The site on this dynein light chain from pineapple (Ananas comosus) poses a mixed chemical problem. Its helices place clusters of acidic side chains beside small, weakly polar ones, with basic residues nearby. A nanobody settling here must cover the nonpolar patches while compensating any charged group it pulls away from water. All structures and binding effects described here are computed predictions, not measurements.

Target sequence: MAEGAAASVARLRVSDNNRKKPAAKITLKSADMAEEMREEVFCCARAAFDGHAMEKDVAEYIKKEFDRNHGPTWHCIVGGNFGSFVTHETNHFIYFYIESKAGLLFKSG

Starting nanobody: DVQLQESGGGLVQAGGSLRLSCAASGSLLSFKYVGWWRQAPGKEREFVARIARDGSIRLADSVKGRFTISIDSAENTLALQMNRLKPEDTAVYYCFALGYLPYWGQGTQVTVSS

The predicted pose of the binder on its target:
């Protein structure tokens, strides 16, 4: 039976990441983006917040990961209170919350 | 960290078949999903196919009916069977696993000649 397998998250991590920590809550607000890429964004955002305290460092991490893996040019904004209006390439826009912080990621240029 | 290694790429004539394999250092069954993306010269990396943890399969429209994705749990390998290949399928094919982090393989070249 080579099909239909389920993955287990527990086998991905070793000792330093064995701390029991609930995954940060993510709320999708708006997206023009395929499901697989949206899931990639959420994983990347969680890792960025786990590894960085400053919002600008979180945004830089996410933007650089997407430039590297999906080509330039991505833009990322992270913060608590902001309004935004952007033009983006089709299928390359997502706006979400991770806990109390908003994240905006889109490709333009 | 998880390491992914692709194999099975090569040169094939249009209408032919290739089977790609991806070996992982960790259990493929532990990921949220595992799959394949591809990147043609001068183009963005694009989704090809994936198997989710719940066993559901999704294929890009451009490959439906021609490509099949599967996991061999005994060998811990992810496979992509590519049939009726077209020159437009020419690309570097990347194995991808979404776990705690997104993990990418180094890629294997597939070239389809007319």
């Amino acid at each position: 039976m080579a099909e239909g397998a389920a993955a287990s998250v527990a086998r991905l991590r070793v000792s330093d990441n064995n701390r029991k920590k609930p995954a940060a809550k993510i709320t999708l607000k708006s997206a023009d983006m395929a499901e697989e890429m949206r899931e990639e964004v959420f994983c990347c955002a969680r890792a960025a917040f786990d590894g960085h305290a400053m919002e600008k460092d979180v945004a830089e991490y996410i933007k650089k990961e997407f430039d590297r893996n999906h080509g330039p040019t991505w833009h990322c904004i992270v913060g608590g209170n902001f309004g935004s209006f952007v033009t983006h390439e089709t299928n390359h826009f997502i706006y979400f919350y991770i806990e109390s912080k908003a994240g905006l990621l889109f490709k333009s240029g | 960290d998880v390491q992914l290694q692709e194999s099975g790429g090569g040169l094939v004539q249009a209408g032919g078949s290739l089977r790609l394999s991806c070996a992982a250092s960790g259990s493929l069954l532990s990921f949220k999903y595992v799959g394949w993306w591809r990147q043609a010269p001068g183009k963005e990396r694009e989704f090809v196919a994936r198997i989710a943890r719940d066993g559901s399969i999704r294929l890009a429209d451009s490959v439906k009916g021609r490509f099949t994705i599967s996991i061999d749990s005994a060998e811990n390998t992810l496979a992509l069977q590519m049939n009726r290949l077209k020159p437009e399928d020419t690309a570097v094919y990347y194995c991808f696993a979404l776990g705690y982090l997104p993990y990418w393989g180094q890629g294997t070249q597939v070239t389809v000649s007319s």

Numbering is sequential along each chain, with no antibody scheme applied. Every mutation is in the binder, and each candidate is built on and compared with the baseline, the best design so far.

## Candidate 1

R50->S and I51->Y alter CDR2, where R50 forms a salt bridge with target E36 and I51 has no steady contact. The predicted effect is unfavorable for binding. S50 hydrogen-bonds to E36, Y51 finds no partner, and the binder shifts. Losing a charge pair plausibly contributes, though the two mutations cannot be separated.

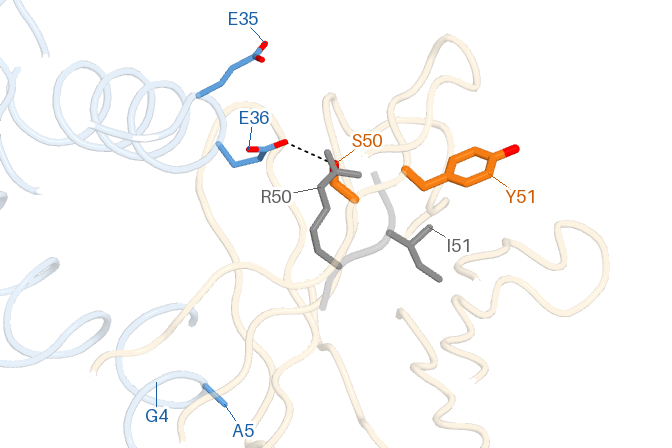
R50->S and I51->Y near target E35 and E36, with old side chains in gray, new ones in orange and target residues in blue. Throughout, dashed lines are the polar contacts of just the one model drawn; the text follows the consensus of the predictions, so the two can differ.

## Candidate 2

F31->Q in CDR1 joins A52->I and G55->L in CDR2, all at positions without steady target contact. One would expect this variant to bind much more weakly. It cannot be placed reliably on the target. The contacts offer no explanation, although added bulk might distort CDR2.

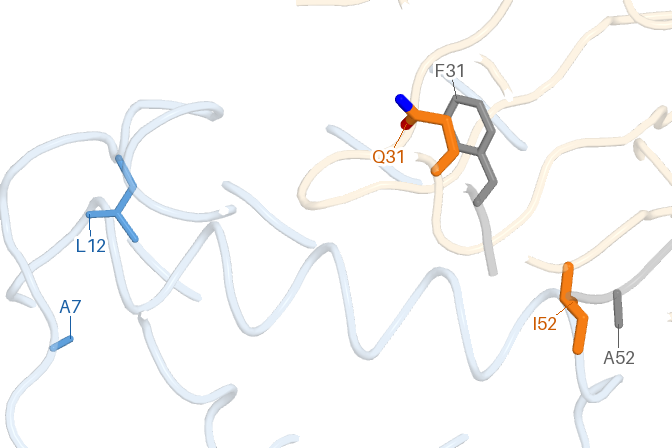
F31->Q and A52->I, shown with target A7 and L12.

## Candidate 3

Y100->L replaces a CDR3 tyrosine that rests against target R13 and hydrogen-bonds to target D50. It is likely a setback for binding. The binder shifts, and leucine only grazes target C43. It presumably lacks the reach and polar tip that let tyrosine engage charged neighbors.

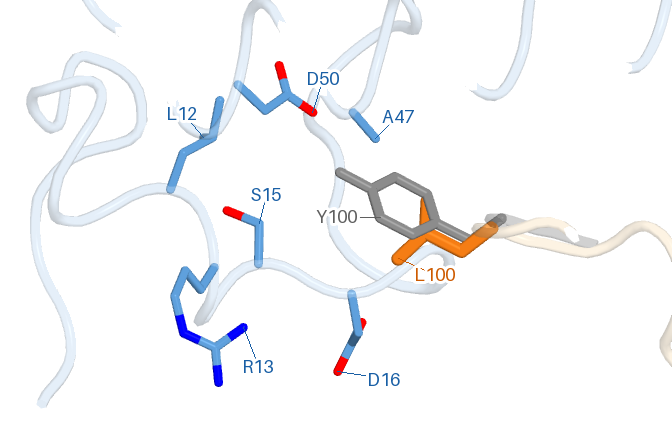
Y100->L among target R13, A47 and D50.

## Candidate 4

S30->I changes a CDR1 residue with no steady contact, and G99->S a CDR3 glycine that brushes target C43. This variant is one to drop, with far worse predicted binding. No dependable complex emerges. CDR3 may need glycine's backbone freedom, but either mutation could be responsible.

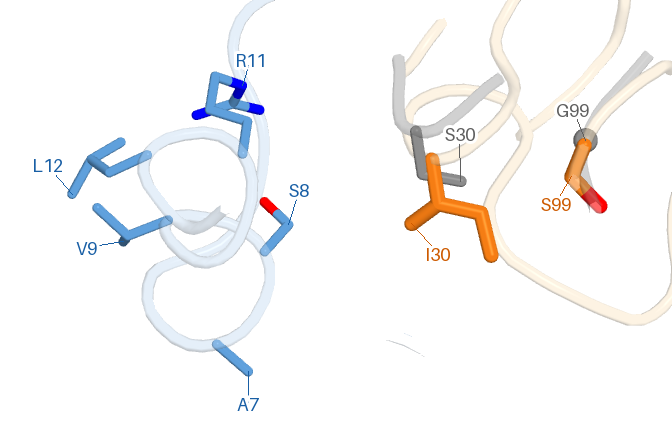
S30->I and G99->S, shown with target V9, R11 and L12.

## Candidate 5

S56->K adds a charge at a CDR2 position without steady contact, while L101->N replaces a CDR3 leucine lying against target R13. The pair probably impairs binding severely. The binder's placement becomes uncertain. Asparagine may be too polar for this spot, though the lysine confounds that reading.

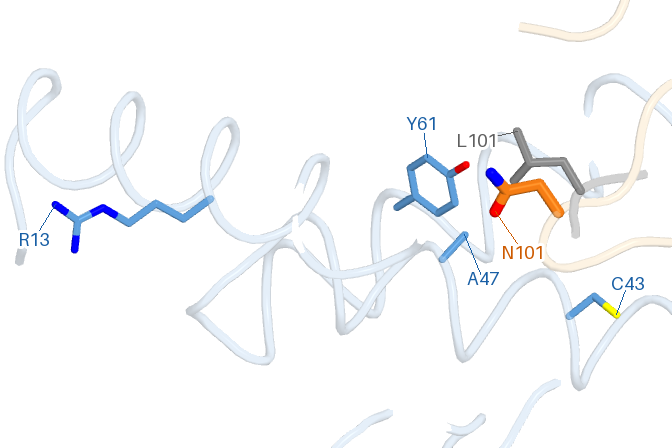
L101->N near target R13, C43, A47 and Y61.

## Candidate 6

L101->T removes the same leucine from beside target R13. It is predicted to enhance affinity, and T101 enters the baseline. The binder shifts so that threonine meets target A47 and binder P102 gains target C43 and C44, while binder R50 loosens from target E36. A compact side chain apparently lets CDR3 settle against the helix's small residues.

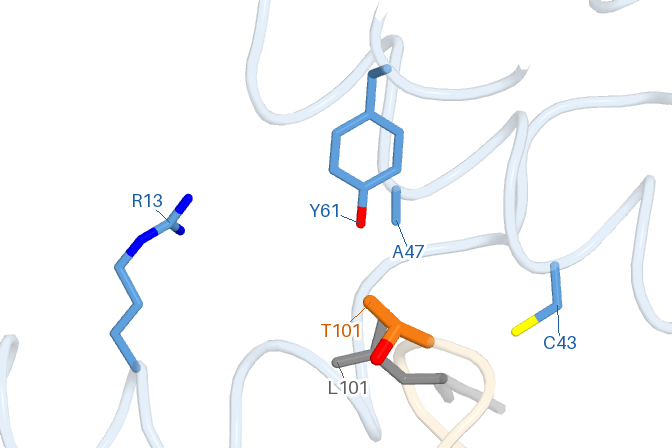
L101->T near target R13, C43, A47 and Y61.

## Candidate 7

R58->N removes CDR2's salt bridges to target E35 and E36, and Y100->N replaces the tyrosine bonded to target D50. The computed effect is strongly unfavorable for binding. No reliable arrangement is found. Asparagine is neutral and shorter than either original, so it may fail at both sites.

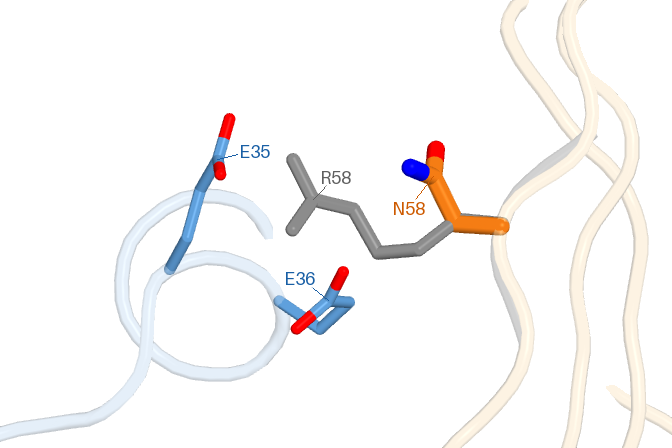
R58->N near target E35 and E36, with the variant laid onto the earlier design's pose.

## Candidate 8

R50->L, R58->F and F96->W come together. R50 skims target E36, R58 pairs with target E35 and E36, and F96 in CDR3 leans on target E40. One would expect much weaker binding. The complex is left ill defined. Hydrophobic groups cannot compensate carboxylates as arginines do, and the larger tryptophan may add crowding.

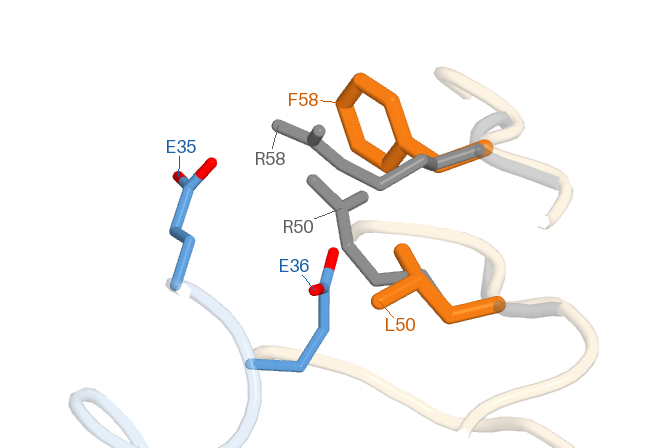
R58->F and R50->L near target E35 and E36, with the variant laid onto the earlier design's pose.

## Candidate 9

R58->Q changes only the arginine bridging target E35 and E36. It is likely a major setback for binding. Again the binder has no trustworthy position. Glutamine can donate hydrogen bonds, so this isolated change suggests that arginine's charge, perhaps with its reach, is what matters.

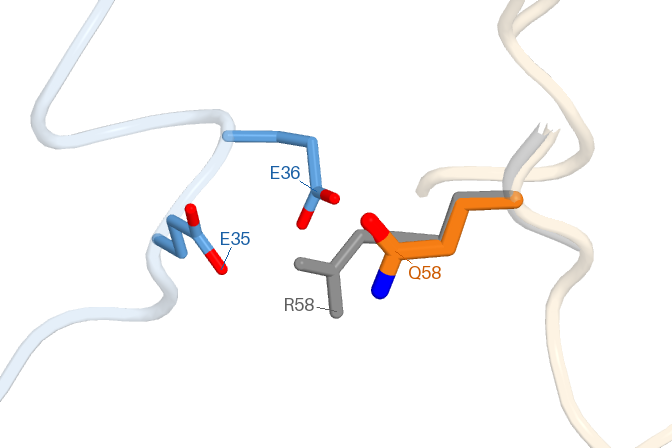
R58->Q near target E35 and E36, with the variant laid onto the earlier design's pose.

## Candidate 10

L98->I, Y100->D and P102->F rework CDR3. On the target, L98 touches E39 and C43, Y100 bonds to D50, and P102 covers E40, C43 and C44. The variant is discarded, as it is predicted to bind far worse. In a shifted complex, I98 loses C43, F102 loses C44, and D100 forms no bond to D50. Like charges may keep the two aspartates apart, though all three mutations could contribute.

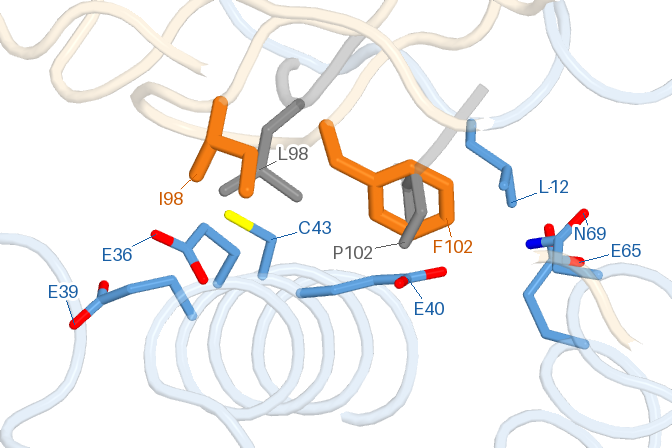
P102->F and L98->I near target E39, E40 and C43.

## Candidate 11

L98->I is paired with T101->P. L98 lies against target E39 and C43, and T101 against target A47. Together they probably impair binding. Yet I98 keeps its partners and adds target E40, while P101 retains A47. These contacts do not explain the decline.

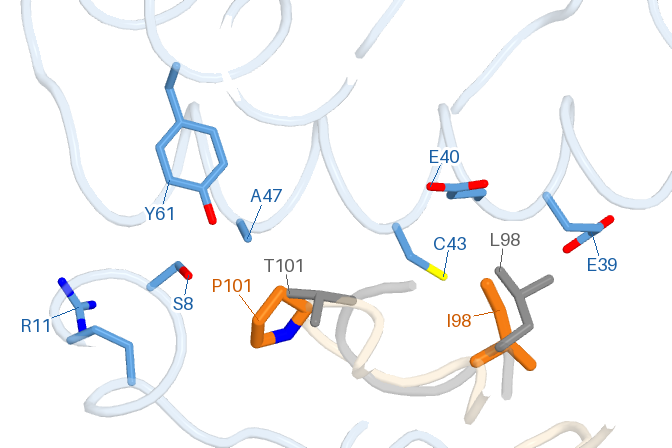
L98->I and T101->P near target E39, E40, C43 and A47.

## Candidate 12

L98->S shortens the side chain covering target E39 and C43, and Y100->F deletes the hydroxyl bonded to target D50. The pair is predicted to reduce affinity sharply. No convincing complex forms. Lost nonpolar surface, the missing hydroxyl or both may be at fault.

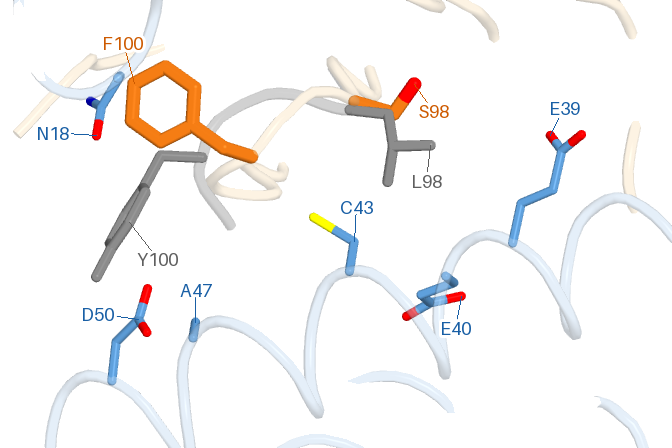
L98->S and Y100->F near target E39, C43 and D50, with the variant laid onto the earlier design's pose.

## Candidate 13

Y33->M replaces a CDR1 tyrosine hydrogen-bonded to the backbone of target E36, and G99->D the glycine skimming target C43. The modelled effect is highly unfavorable for binding. M33 rests on target E36 and E39 without that bond, D99 still only brushes C43, and binder T101 leaves target A47. The lost donor or the extra acid near an acidic helix could account for this.

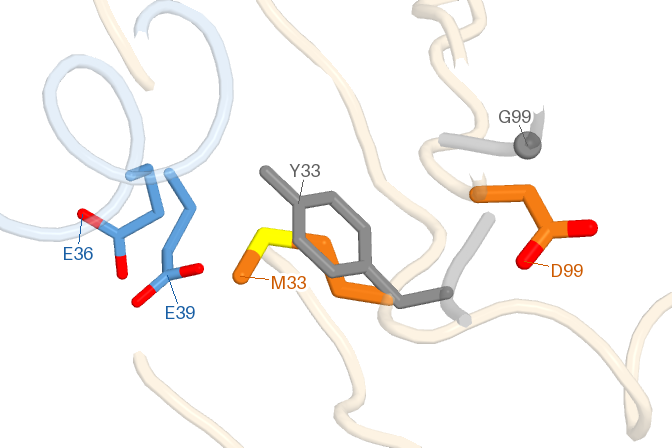
Y33->M and G99->D, shown with target E36 and E39.

## Candidate 14

Y100->S and P102->A shrink the residues that engage target D50 and target E40, C43 and C44, respectively. One would expect far weaker binding. The binder moves, S100 makes only glancing contacts, and A102 retains just E40. The smaller side chains seem to leave too much of the helix uncovered.

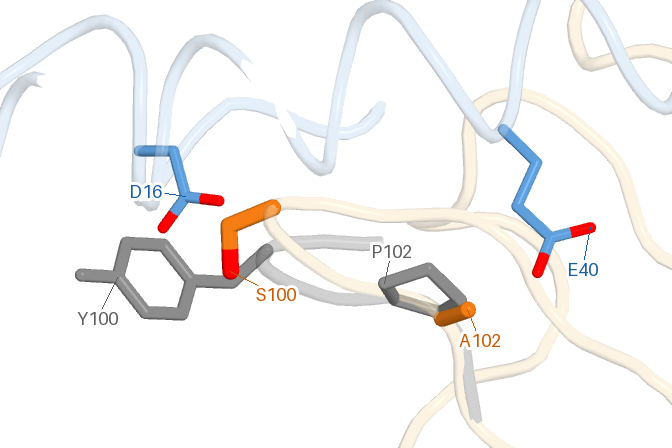
P102->A and Y100->S with target D16 and E40, the old binder laid onto the new pose.

## Candidate 15

L29->D changes a CDR1 residue without steady contact, and T101->P the threonine touching target A47. The pair is likely an improvement in binding, and both mutations join the baseline. D29 finds no partner and P101 keeps A47. After a shift, binder Y100 lies against target C43 and R46 but loses its hydrogen bond to target D50. Proline may stiffen the loop usefully, but it also appeared in the weaker candidate 11, so the accompanying mutation evidently matters.

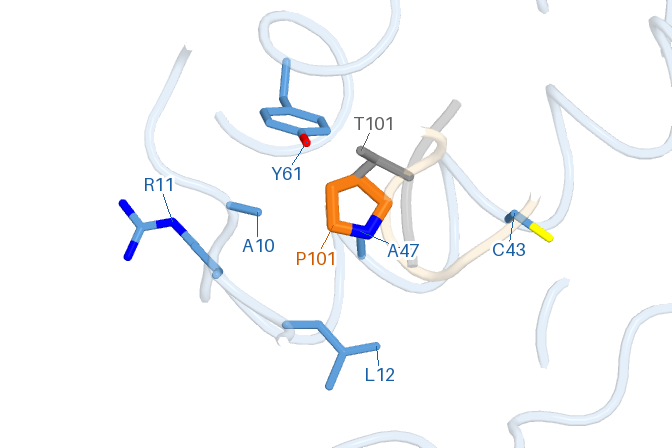
T101->P near target C43, A47 and Y61.

## Candidate 16

F31->L, R50->K and A52->G are combined. Only R50 reaches the target, and it just grazes E36. This variant is a keeper, with better predicted binding, and all three mutations carry forward. The binder shifts and K50 forms salt bridges with target E36 and E39, while binder K32 gives up its own bridge to E39. L31 and G52 make no steady contact. Lysine may fit between the carboxylates better than arginine, though its contribution is not isolated.

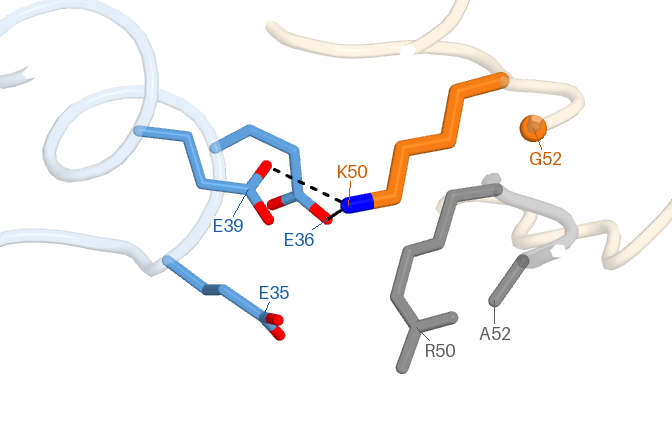
R50->K and A52->G near target E35, E36 and E39.

## Candidate 17

Y33->H replaces a tyrosine now hydrogen-bonded to target E39, and F96->Y adds a hydroxyl to the ring against target E40. The combination probably impairs binding. H33 hardly reaches E39, whereas Y96 stays on E40. The lost hydrogen bond is the more visible cause, though the new hydroxyl may also cost something.

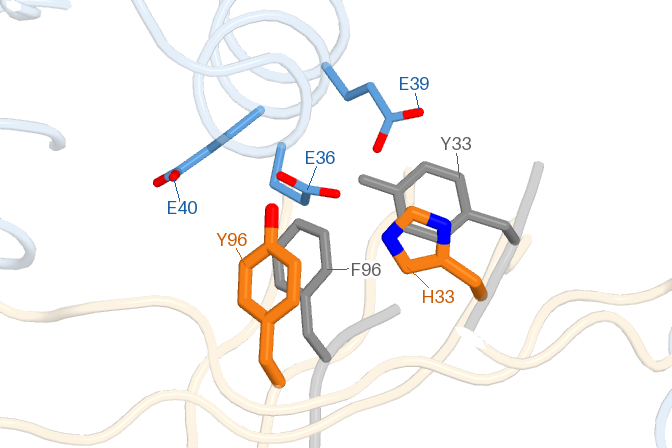
Y33->H and F96->Y near target E36, E39 and E40.

## Candidate 18

V34->I enlarges a CDR1 residue that has no steady target contact. It is predicted to leave affinity about the same, and the baseline stands. I34 also stays clear of the target, while binder Y100 trades close contact with target D50 for target C43. The extra carbon seems to be tolerated without benefit.

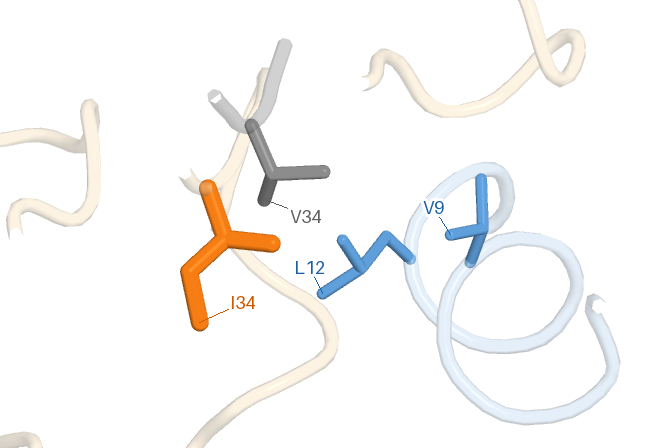
V34->I, shown with target V9 and L12.

## What the site favors

The best design is candidate 16, which carries L29->D, F31->L, R50->K, A52->G and L101->P. It is predicted to bind far better than the starting nanobody, through a confidently modelled interface.

Final nanobody: DVQLQESGGGLVQAGGSLRLSCAASGSLDSLKYVGWWRQAPGKEREFVAKIGRDGSIRLADSVKGRFTISIDSAENTLALQMNRLKPEDTAVYYCFALGYPPYWGQGTQVTVSS

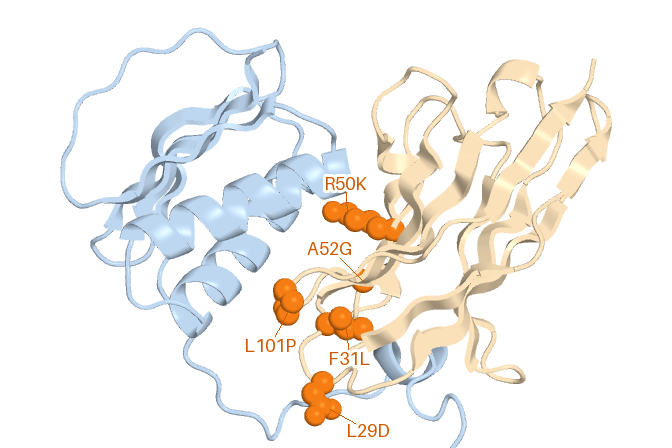
The whole final complex, with the target pale blue, the binder pale orange and side chains that differ from the start as orange spheres.

The predictions favor positive charge facing the target's glutamates. Binder R58 pairs with target E36, and even glutamine substitutes poorly. Binder K50 bridges target E36 and E39, while binder Y33 hydrogen-bonds to E39.

In CDR3, they favor a close, largely nonpolar fit: F96 on target E40, L98 on target E39 and C43, and P102 on target E40, C43 and C44. Position 101 suits a compact residue against target A47, either threonine or, in the right context, proline. Position 100 favors tyrosine, which in the final design lies against target R46 and D50 and again hydrogen-bonds to D50.

The unchanged framework completes the interface. Binder W37 and F47 cover target E36, binder W37, R45 and W104 gather around target N69 and H70, and binder E44 engages target H92 and K107.

The predictions argue against neutralizing binder position 58 or replacing Y100, each of which is unfavorable even as a lone change. With less certainty, because the mutations came in combinations, they also discourage removing the charge at binder position 50, adding acids to CDR3, and replacing Y33, L98, G99 or P102.